# Reading an Interface: A Nanobody Against a DUF433 Domain Protein

The target is a DUF433 domain-containing protein from the Bacteroidota/Chlorobiota group, and the sequence shown may be only one domain of it.

Target sequence: METSTEYKYIVKRADNKEPIIQGSRISVRDIIEQWKLGMSPEEIPNAFPHITLAQIFEALSYYQDNKDEIESFIEKNRVPERLIGTSLS

The site combines helix and loop surface. The helices offer aromatic and greasy residues (Trp35, Leu53, Phe57, Leu60, Tyr63) among polar and charged ones (Lys36, Glu58, Gln64, Asp65, Lys67). The loops add Tyr7, Lys8, Pro41 and Glu42.

The binder is a nanobody, a single antibody domain that usually makes contact through three loops, CDR1 to CDR3. Here, part of its framework also touches the target. Residues are numbered sequentially along each chain.

Starting binder sequence: QVQLVESGGGSVQAGGSLRLSCAASGVTSGINFMGWFRQAPGKQREFVAAISVGGGRTYYADSVKGRFTITRDNAKNTMYLQMDSLKPEDTAVYYCNAMYLYPGGGLEQYWGQGTQVTVSS

Backbone model:
């Protein structure tokens, strides 16, 4: 069962408690990783066409309030650099 | 160091209008977006509207689209939220928000103190 957060569009997955955009498989981590690669908030929807900029703003705000949580998910899921250039899908 | 000063909140009857203002001061170079969130008692915080500082693009939550209009005066670092056709459901504290996006993936955000909007039936 998903659990709610302080933010309307951000919920935690039932299995691993990762914060995601409600109704999607796109995580706050996914959004933050795109931003860390140099994409602006306006460019991030290009990577996730069904995600609105409003949802991105909630994800950015969630991250600021919960940096340690999101950074932990980023580190657990980081692709080691030795694997870049192979299939990651 | 960014300071956000909100004004324009108050009480109106349903169907009425209010205009919120948010002036940014201090070190304001580097702000990428300004916007509004709101929170009613016992409810989750929700995004209302945002405007890009450089591009003037605007974004709205579905619940306010067509009723609220966000604008910005770039020269004054001030944004405005025109709220028309107000409903009792719009009753909340409205918070001004500004976001800095640092190179290398850092994020900083700043909040105003909030301004109360009350819509009576």

Structures and binding effects alike are computed from models; nothing here has been tested in the laboratory. Each candidate is compared with the current lead, which at first is the starting design.

## 1. Asparagine in place of Arg57

Arg57 sits in the binder's CDR2 and only grazes target Glu42. What is the predicted consequence of putting asparagine there?

Result: Improvement. The candidate becomes the current lead. In the model, Asn57 also just grazes Glu42, so the contacts do not explain the gain.

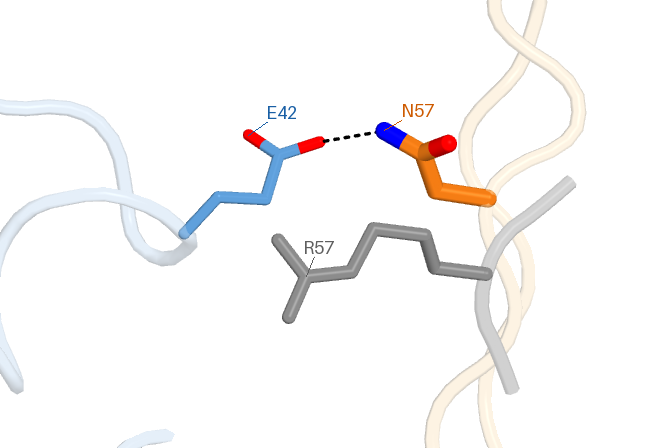
Close-up of asparagine in place of Arg57 near target Glu42, with the old side chain in gray, the new one in orange and the target's residues in blue. These views use one predicted model apiece and draw its polar contacts as dashes; the text counts only contacts that most of the models share.

## 2. Arginine in place of Gln109

Gln109, in CDR3, hydrogen-bonds through its side chain to the backbone of target Ser61, and also to Ser61 and Asp65. It packs against Ser61 and Gln64. Is the arginine candidate a weaker or stronger partner for the target?

Result: Much weaker, by prediction. The lead stands. The model cannot place Arg109 reliably, so no new contacts can be read. The longer, charged side chain probably cannot stand in for glutamine in this hydrogen-bonded spot, even with acidic Asp65 nearby.

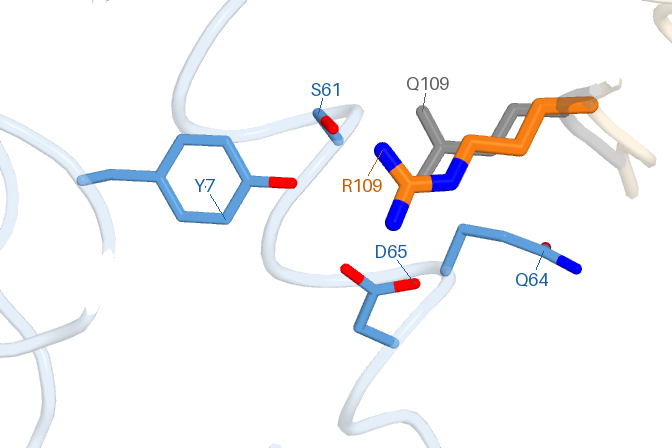
Close-up of arginine in place of Gln109, laid onto the earlier design's pose, with target Tyr7, Ser61, Gln64 and Asp65.

## 3. Alanine in place of Leu107

Leu107, in CDR3, packs on target Leu60, Tyr63 and Gln64, while its backbone hydrogen-bonds to Gln64 and Lys67. Is the alanine candidate predicted to bind more strongly?

Result: Yes, it is predicted to bind far more strongly, and it becomes the current lead. Ala107 still packs on Tyr63 and Gln64, though the backbone bonds are gone. Elsewhere in the binder, Tyr59 now reaches Pro41, Met99 reaches Gln64 and Leu101 reaches Leu60, while Phe47 loses a backbone hydrogen bond to Glu58. The smaller side chain may leave its neighbors room to settle closer.

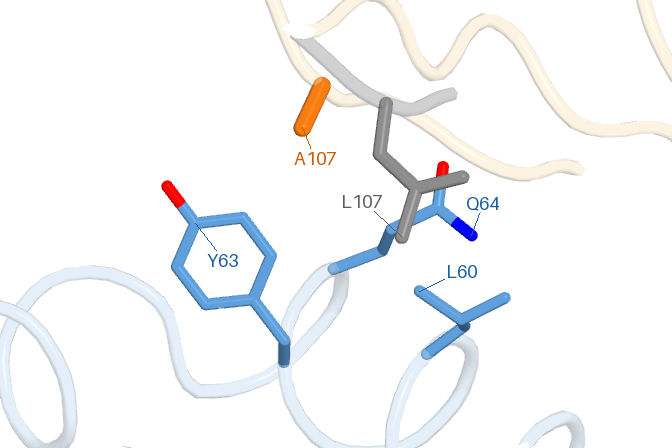
Close-up of alanine in place of Leu107, with target Leu60, Tyr63 and Gln64.

## 4. Glutamate in place of Tyr102, arginine in place of Gly106

Both positions lie in CDR3, at the edge of the contact. Tyr102 brushes target Trp35 and Gly106 brushes Lys67. Would this pair of edits strengthen the binder's grip?

Result: Yes, the pair is predicted to strengthen binding, and the candidate becomes the current lead. Glu102 still only brushes Trp35, and Arg106 has no lasting contact with the target. The contacts leave the gain unexplained, and the two edits cannot be credited separately.

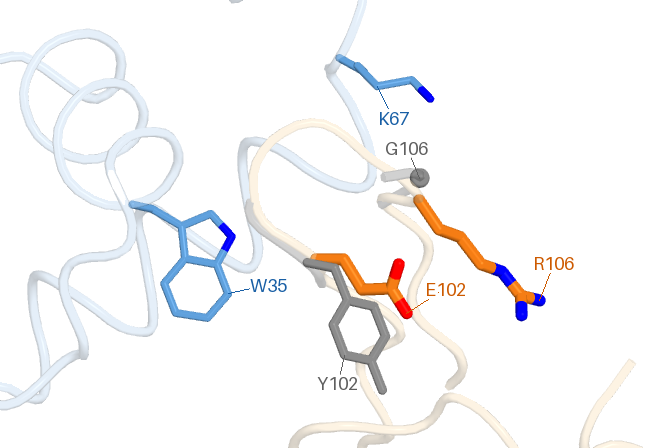
Close-up of glutamate in place of Tyr102 and arginine in place of Gly106, with target Trp35 and Lys67.

## 5. Phenylalanine in place of Tyr59, proline in place of Ala107

Tyr59, in CDR2, packs on target Pro41, Glu42, Leu53 and Phe57 and hydrogen-bonds to Glu42. Ala107, in CDR3, packs on Tyr63 and Lys67. Is this double candidate predicted to improve on the current lead?

Result: No, it is predicted to be a large step backward, and the lead stays. Phe59 keeps its packing except on Pro41, but without tyrosine's hydroxyl it has no hydrogen bond to Glu42. Pro107 touches only Lys67. Met99 and Gln109 also lose packing, on Gln64 and Asp65 respectively. The missing hydroxyl is a likely contributor, but the edits are not separated.

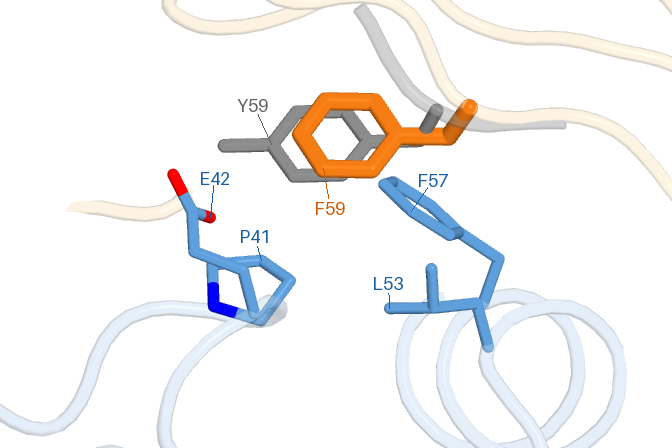
Close-up of phenylalanine in place of Tyr59, with target Pro41, Glu42, Leu53 and Phe57.

## 6. Arginine in place of Ala50

Ala50, in CDR2, is a small residue resting against target Phe57. What verdict describes the predicted effect of arginine here?

Result: Decline, and a steep one; the lead is unchanged. The model gives no trustworthy position for Arg50. A long, charged side chain is probably too big for a place that alanine fills, beside a greasy ring.

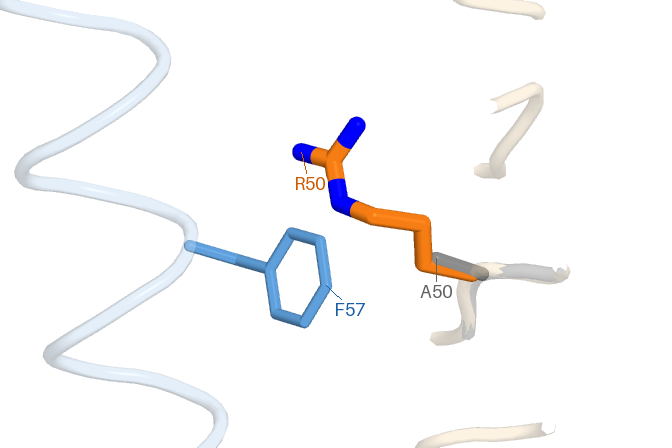
Close-up of arginine in place of Ala50, laid onto the earlier design's pose, with target Phe57.

## 7. Tyrosine in place of Met99

Met99, in CDR3, packs on target Ser61 and Gln64. Does tyrosine make the candidate a weaker or stronger partner?

Result: Far weaker, according to the prediction, so the lead holds. Tyr99 packs on Phe57 instead, giving up Ser61 and Gln64. Tyr59 also loses Pro41, and Gln109 loses its packing on Asp65. The bulkier, more rigid ring probably does not fit where flexible methionine did.

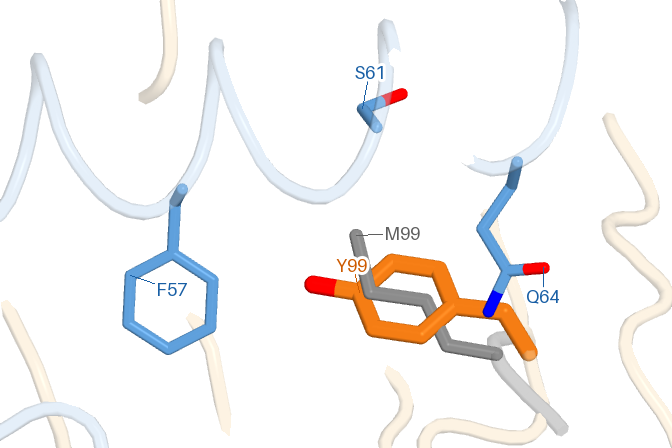
Close-up of tyrosine in place of Met99, with target Phe57, Ser61 and Gln64.

## 8. Valine in place of Pro103

Pro103, in CDR3, packs on target Trp35 and Lys36. Is the valine candidate predicted to bind more strongly?

Result: No, it appears comparable, and the lead is kept. Val103 holds Lys36 but lets go of Trp35. Met99 gains Phe57 and the backbone of Tyr100 gains a hydrogen bond to Gln64, while Arg45 loses its packing on Tyr7. These small gains and losses may simply offset one another.

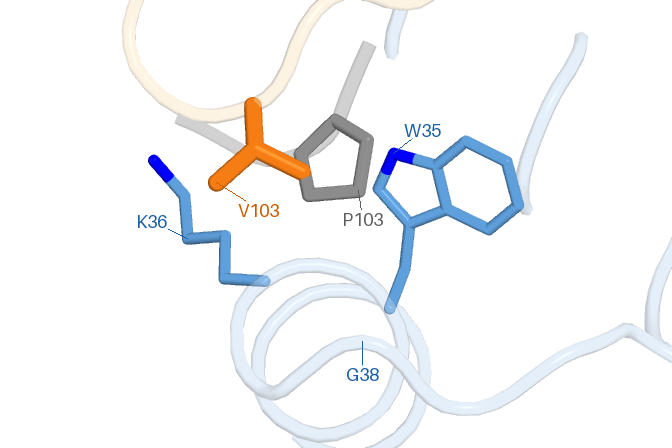
Close-up of valine in place of Pro103, with target Trp35, Lys36 and Gly38.

## 9. Proline in place of Phe33

Phe33, in CDR1, packs its ring on target Trp35, Pro41 and Phe57. Would proline strengthen how the binder holds on?

Result: No, it is predicted to weaken the grip severely, and the lead remains. Pro33 has no dependable position in the model. Proline lacks the broad aromatic surface that phenylalanine offers to three target residues, which probably accounts for much of the loss.

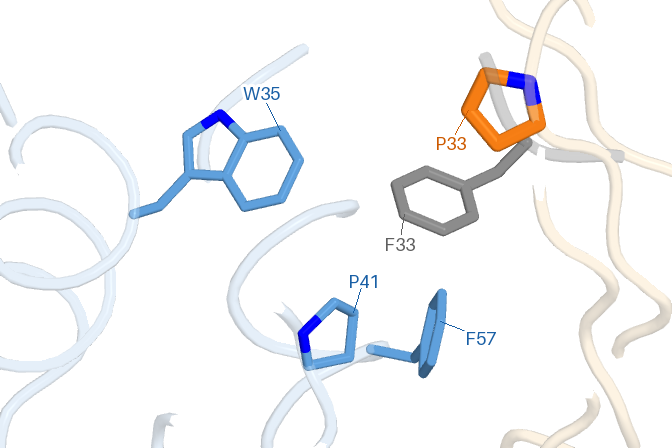
Close-up of proline in place of Phe33, laid onto the earlier design's pose, with target Trp35, Pro41 and Phe57.

## 10. Tyrosine in place of Leu101, arginine in place of Ala107

Both edits fall in CDR3. Leu101 packs on target Trp35, Leu60, Tyr63 and Gln64, and Ala107 packs on Tyr63 and Lys67. Is the pair predicted to be an improvement on the current lead?

Result: No, a marked step backward is predicted, and the lead stays put. Neither new side chain is placed with any certainty. Both are larger than what they replace, and Arg107 would bring positive charge near Lys67, so crowding and repulsion are plausible. Which edit does more harm is unknown.

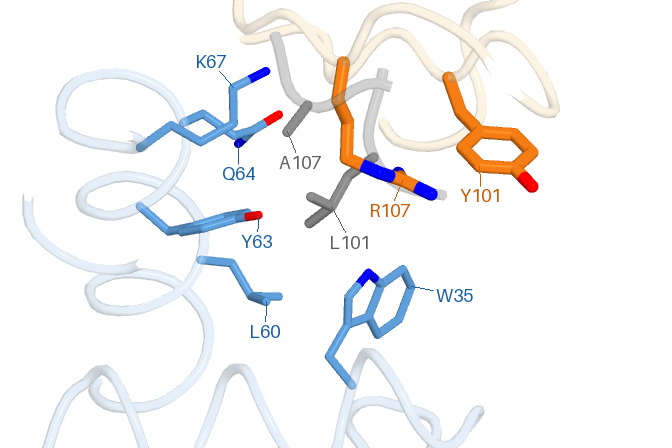
Close-up of tyrosine in place of Leu101 and arginine in place of Ala107, laid onto the earlier design's pose, with target Trp35, Leu60, Tyr63, Gln64 and Lys67.

## 11. Leucine in place of Gln109

In the current lead, Gln109 hydrogen-bonds to target Ser61, both backbone and side chain, and to Asp65, and it packs on Ser61, Gln64 and Asp65. What does leucine do to predicted binding?

Result: Decline, by a wide margin; the lead is retained. Leu109 packs on Leu60, Ser61 and Gln64, and its backbone hydrogen-bonds to Gln64. Met99 loses Ser61 and Gln64, and Tyr59 loses Pro41. Leucine's side chain cannot hydrogen-bond, so the polar links to Ser61 and Asp65 vanish, a likely cause.

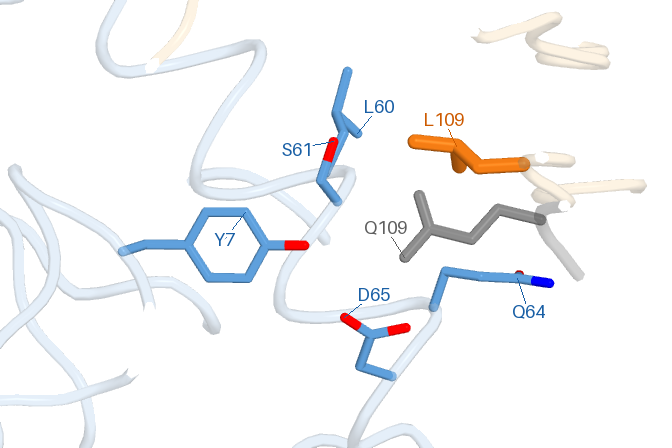
Close-up of leucine in place of Gln109, with target Tyr7, Leu60, Ser61, Gln64 and Asp65.

## 12. Glycine in place of Arg106, aspartate in place of Ala107

These neighbors sit in CDR3. Arg106 makes no lasting contact with the target, while Ala107 packs on Tyr63 and Lys67. Does the double candidate look like a weaker or stronger partner?

Result: Much weaker, the model suggests, and the lead is not replaced. Gly106 still makes no firm contact. Asp107 loses the packing and has only a backbone hydrogen bond to Lys67. Contacts also fade elsewhere: Phe37 with Glu58, Met99 with Gln64, and Pro103 with Trp35. A charged residue may suit the place beside Tyr63 poorly, but the edits were made together.

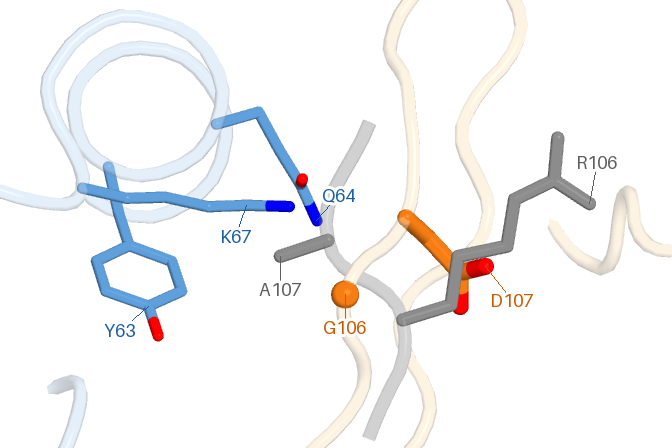
Close-up of glycine in place of Arg106 and aspartate in place of Ala107, with target Tyr63, Gln64 and Lys67.

## 13. Tyrosine in place of Glu102, asparagine in place of Gln109

Glu102 brushes target Trp35. Gln109 makes its hydrogen bonds to Ser61 and Asp65 and packs on Ser61, Gln64 and Asp65. Is this CDR3 pair predicted to bind more strongly?

Result: No, it appears to bind far more weakly, so the lead continues. Tyr102 makes no firm contact. Asn109 keeps the hydrogen bonds but no longer packs on Ser61. Trp111 gains a hydrogen bond to Asp65, and Pro103 loses Trp35. Asparagine's shorter side chain may fill the site less well, though this pair cannot show which edit matters.

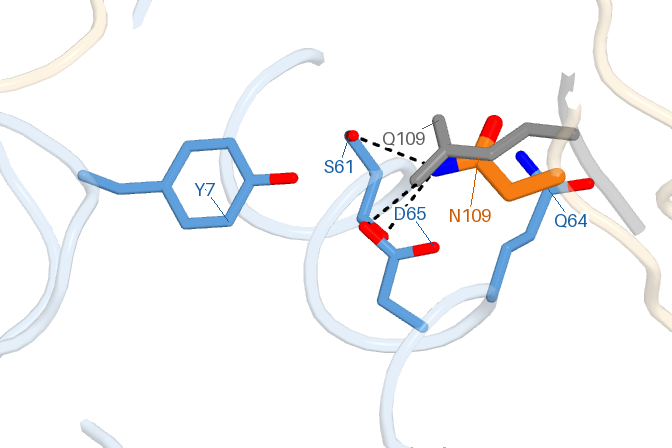
Close-up of asparagine in place of Gln109, with target Tyr7, Ser61, Gln64 and Asp65.

## 14. Asparagine in place of Gln109, alone

Here Glu102 stays, and only Gln109 changes, with the same hydrogen bonds and packing at stake. Would asparagine by itself strengthen the grip?

Result: No, it is predicted to weaken binding greatly, and the lead survives. Asn109 keeps the hydrogen bonds but packs only on Gln64. Pro103 loses both Trp35 and Lys36, while Met99 gains Phe57. This edit is therefore damaging on its own in the predictions, probably because the shorter side chain fills less space.

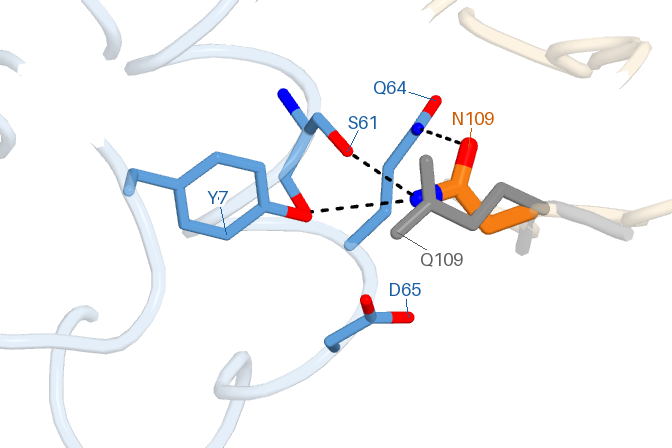
Close-up of asparagine in place of Gln109 as a single edit, with target Tyr7, Ser61, Gln64 and Asp65.

## 15. Leucine in place of Asn57, isoleucine in place of Glu102

Asn57, in CDR2, now hydrogen-bonds to target Glu42, and Glu102, in CDR3, brushes Trp35. Is the candidate with two greasy replacements predicted to improve on the current lead?

Result: No, a step backward is predicted, and the lead stays. Leu57 merely grazes Glu42, and Ile102 still only brushes Trp35. Leucine cannot supply the lost hydrogen bond, which may be part of the reason, but the edits are not separated.

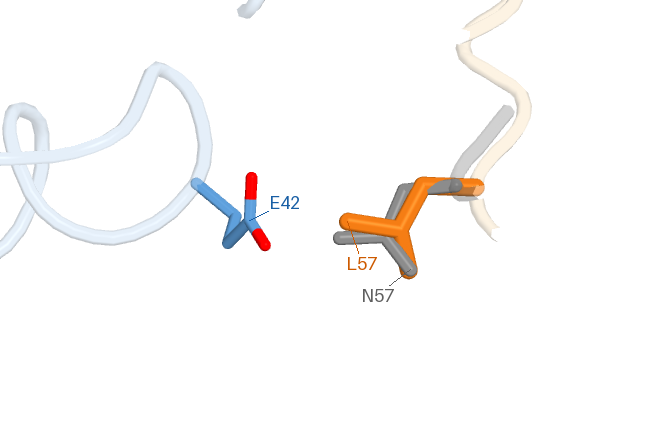
Close-up of leucine in place of Asn57, with target Glu42.

## 16. Isoleucine in place of Pro103

Pro103 packs on target Trp35 and Lys36. What verdict sums up the predicted consequence of isoleucine?

Result: None, or close to it, and the lead is kept. Ile103 holds Lys36 and loses Trp35, while Met99 gains Phe57. One greasy side chain replaces another, and the gained contact may balance the lost one.

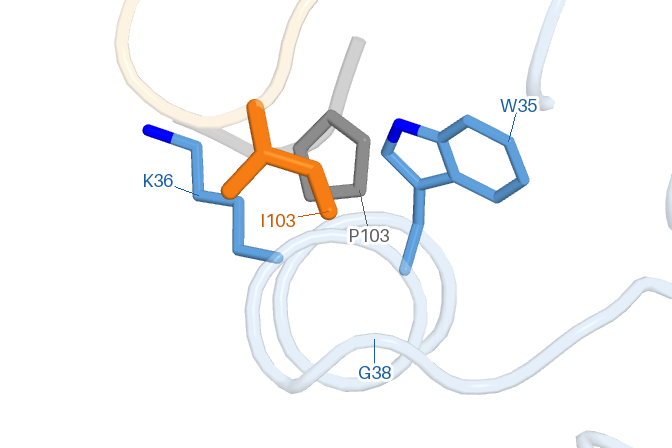
Close-up of isoleucine in place of Pro103, with target Trp35, Lys36 and Gly38.

## 17. Isoleucine in place of Phe33, arginine in place of Glu102

Phe33 packs on target Trp35, Pro41 and Phe57, and Glu102 brushes Trp35. Is this candidate a weaker or stronger partner?

Result: Considerably weaker, it appears from the model, and the lead stands. Ile33 reaches only Phe57, and Arg102 still just brushes Trp35. The loss of the aromatic ring is a plausible reason, with the caveat that charge at position 102 is reversed at the same time.

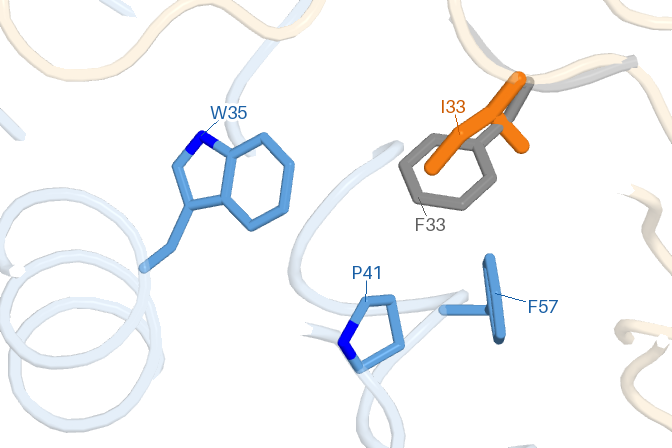
Close-up of isoleucine in place of Phe33, with target Trp35, Pro41 and Phe57.

## 18. Glutamine in place of Tyr59

Tyr59 packs on target Pro41, Glu42, Leu53 and Phe57, and hydrogen-bonds to Glu42. Is the glutamine candidate predicted to bind more strongly?

Result: No, it is predicted to bind far more weakly, leaving the lead in place. The model offers no reliable position for Gln59. Glutamine is polar but has no aromatic ring to cover the greasy surface, which likely costs it dearly.

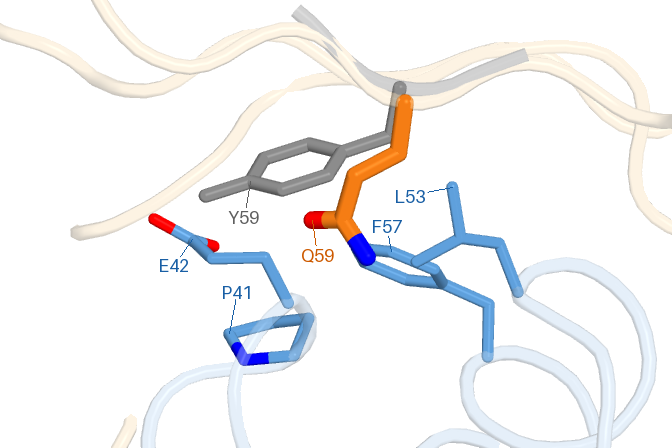
Close-up of glutamine in place of Tyr59, laid onto the earlier design's pose, with target Pro41, Glu42, Leu53 and Phe57.

## 19. Lysine in place of Tyr59

The same tyrosine contacts are at stake, but lysine brings a positive charge near acidic Glu42. Would it strengthen the grip?

Result: No, a much weaker grip is predicted, and the lead is unchanged. Lys59 cannot be placed with confidence either. The possible attraction to Glu42 apparently does not make up for the missing aromatic ring.

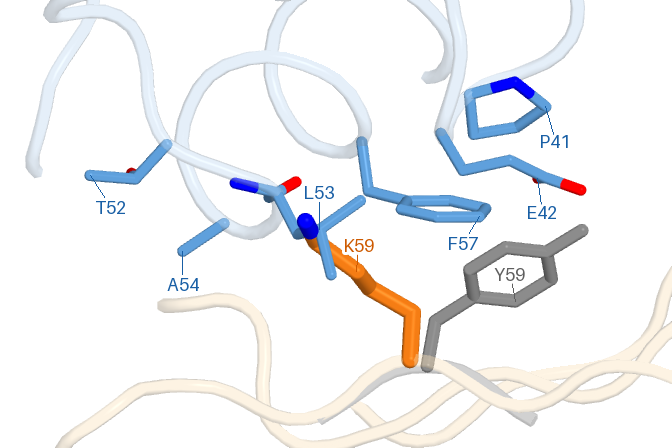
Close-up of lysine in place of Tyr59, laid onto the earlier design's pose, with target Pro41, Glu42, Thr52, Leu53, Ala54 and Phe57.

## The final lead

The best design overall is the candidate from section 4. It carries Asn57, Glu102, Arg106 and Ala107, and is predicted to bind far better than the starting design.

Final binder sequence: QVQLVESGGGSVQAGGSLRLSCAASGVTSGINFMGWFRQAPGKQREFVAAISVGGGNTYYADSVKGRFTITRDNAKNTMYLQMDSLKPEDTAVYYCNAMYLEPGGRAEQYWGQGTQVTVSS

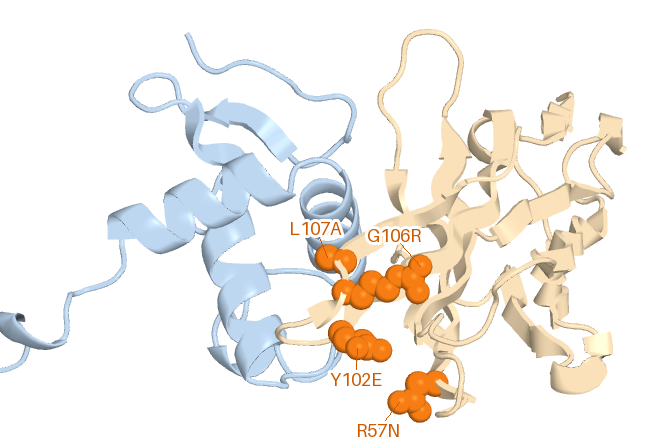
The whole final complex, with the target in pale blue, the binder in pale orange and the side chains that differ from the start as orange spheres.

## What this target wants from a binder

The predictions favor aromatic residues against the greasy patch around target Pro41, Leu53 and Phe57. At position 59 they favor tyrosine, which combines a ring with a hydrogen bond to Glu42; glutamine and lysine each fare far worse alone, and phenylalanine does so alongside a second edit. At position 33 they favor phenylalanine over proline, and probably over isoleucine, which was tried only in a pair.

Position 109 calls for glutamine, with both its hydrogen bonds to Ser61 and Asp65 and its length. Arginine, leucine and asparagine all lose heavily, so neither greasy packing nor the hydrogen bonds alone suffice.

Small residues are favored where space seems tight: alanine at 50 rather than arginine, and alanine at 107 rather than leucine. Proline, arginine and aspartate at 107 appear only in losing pairs, so their own effects are uncertain. Methionine is preferred to tyrosine at 99. Leucine at 101 makes broad contacts, but its only replacement came with another edit.

Position 103 is tolerant: proline, valine and isoleucine are predicted to be about equal. At the rim, asparagine is favored over arginine at 57, and glutamate at 102 with arginine at 106 helps as a pair, for reasons the contacts do not reveal. The framework contacts with Tyr7 and Lys8, including the salt bridge from Glu46 to Lys8, were never altered, so their importance remains open.

Overall, the predictions advise keeping the aromatic anchors and Gln109, and avoiding bulk or charge in the tight places.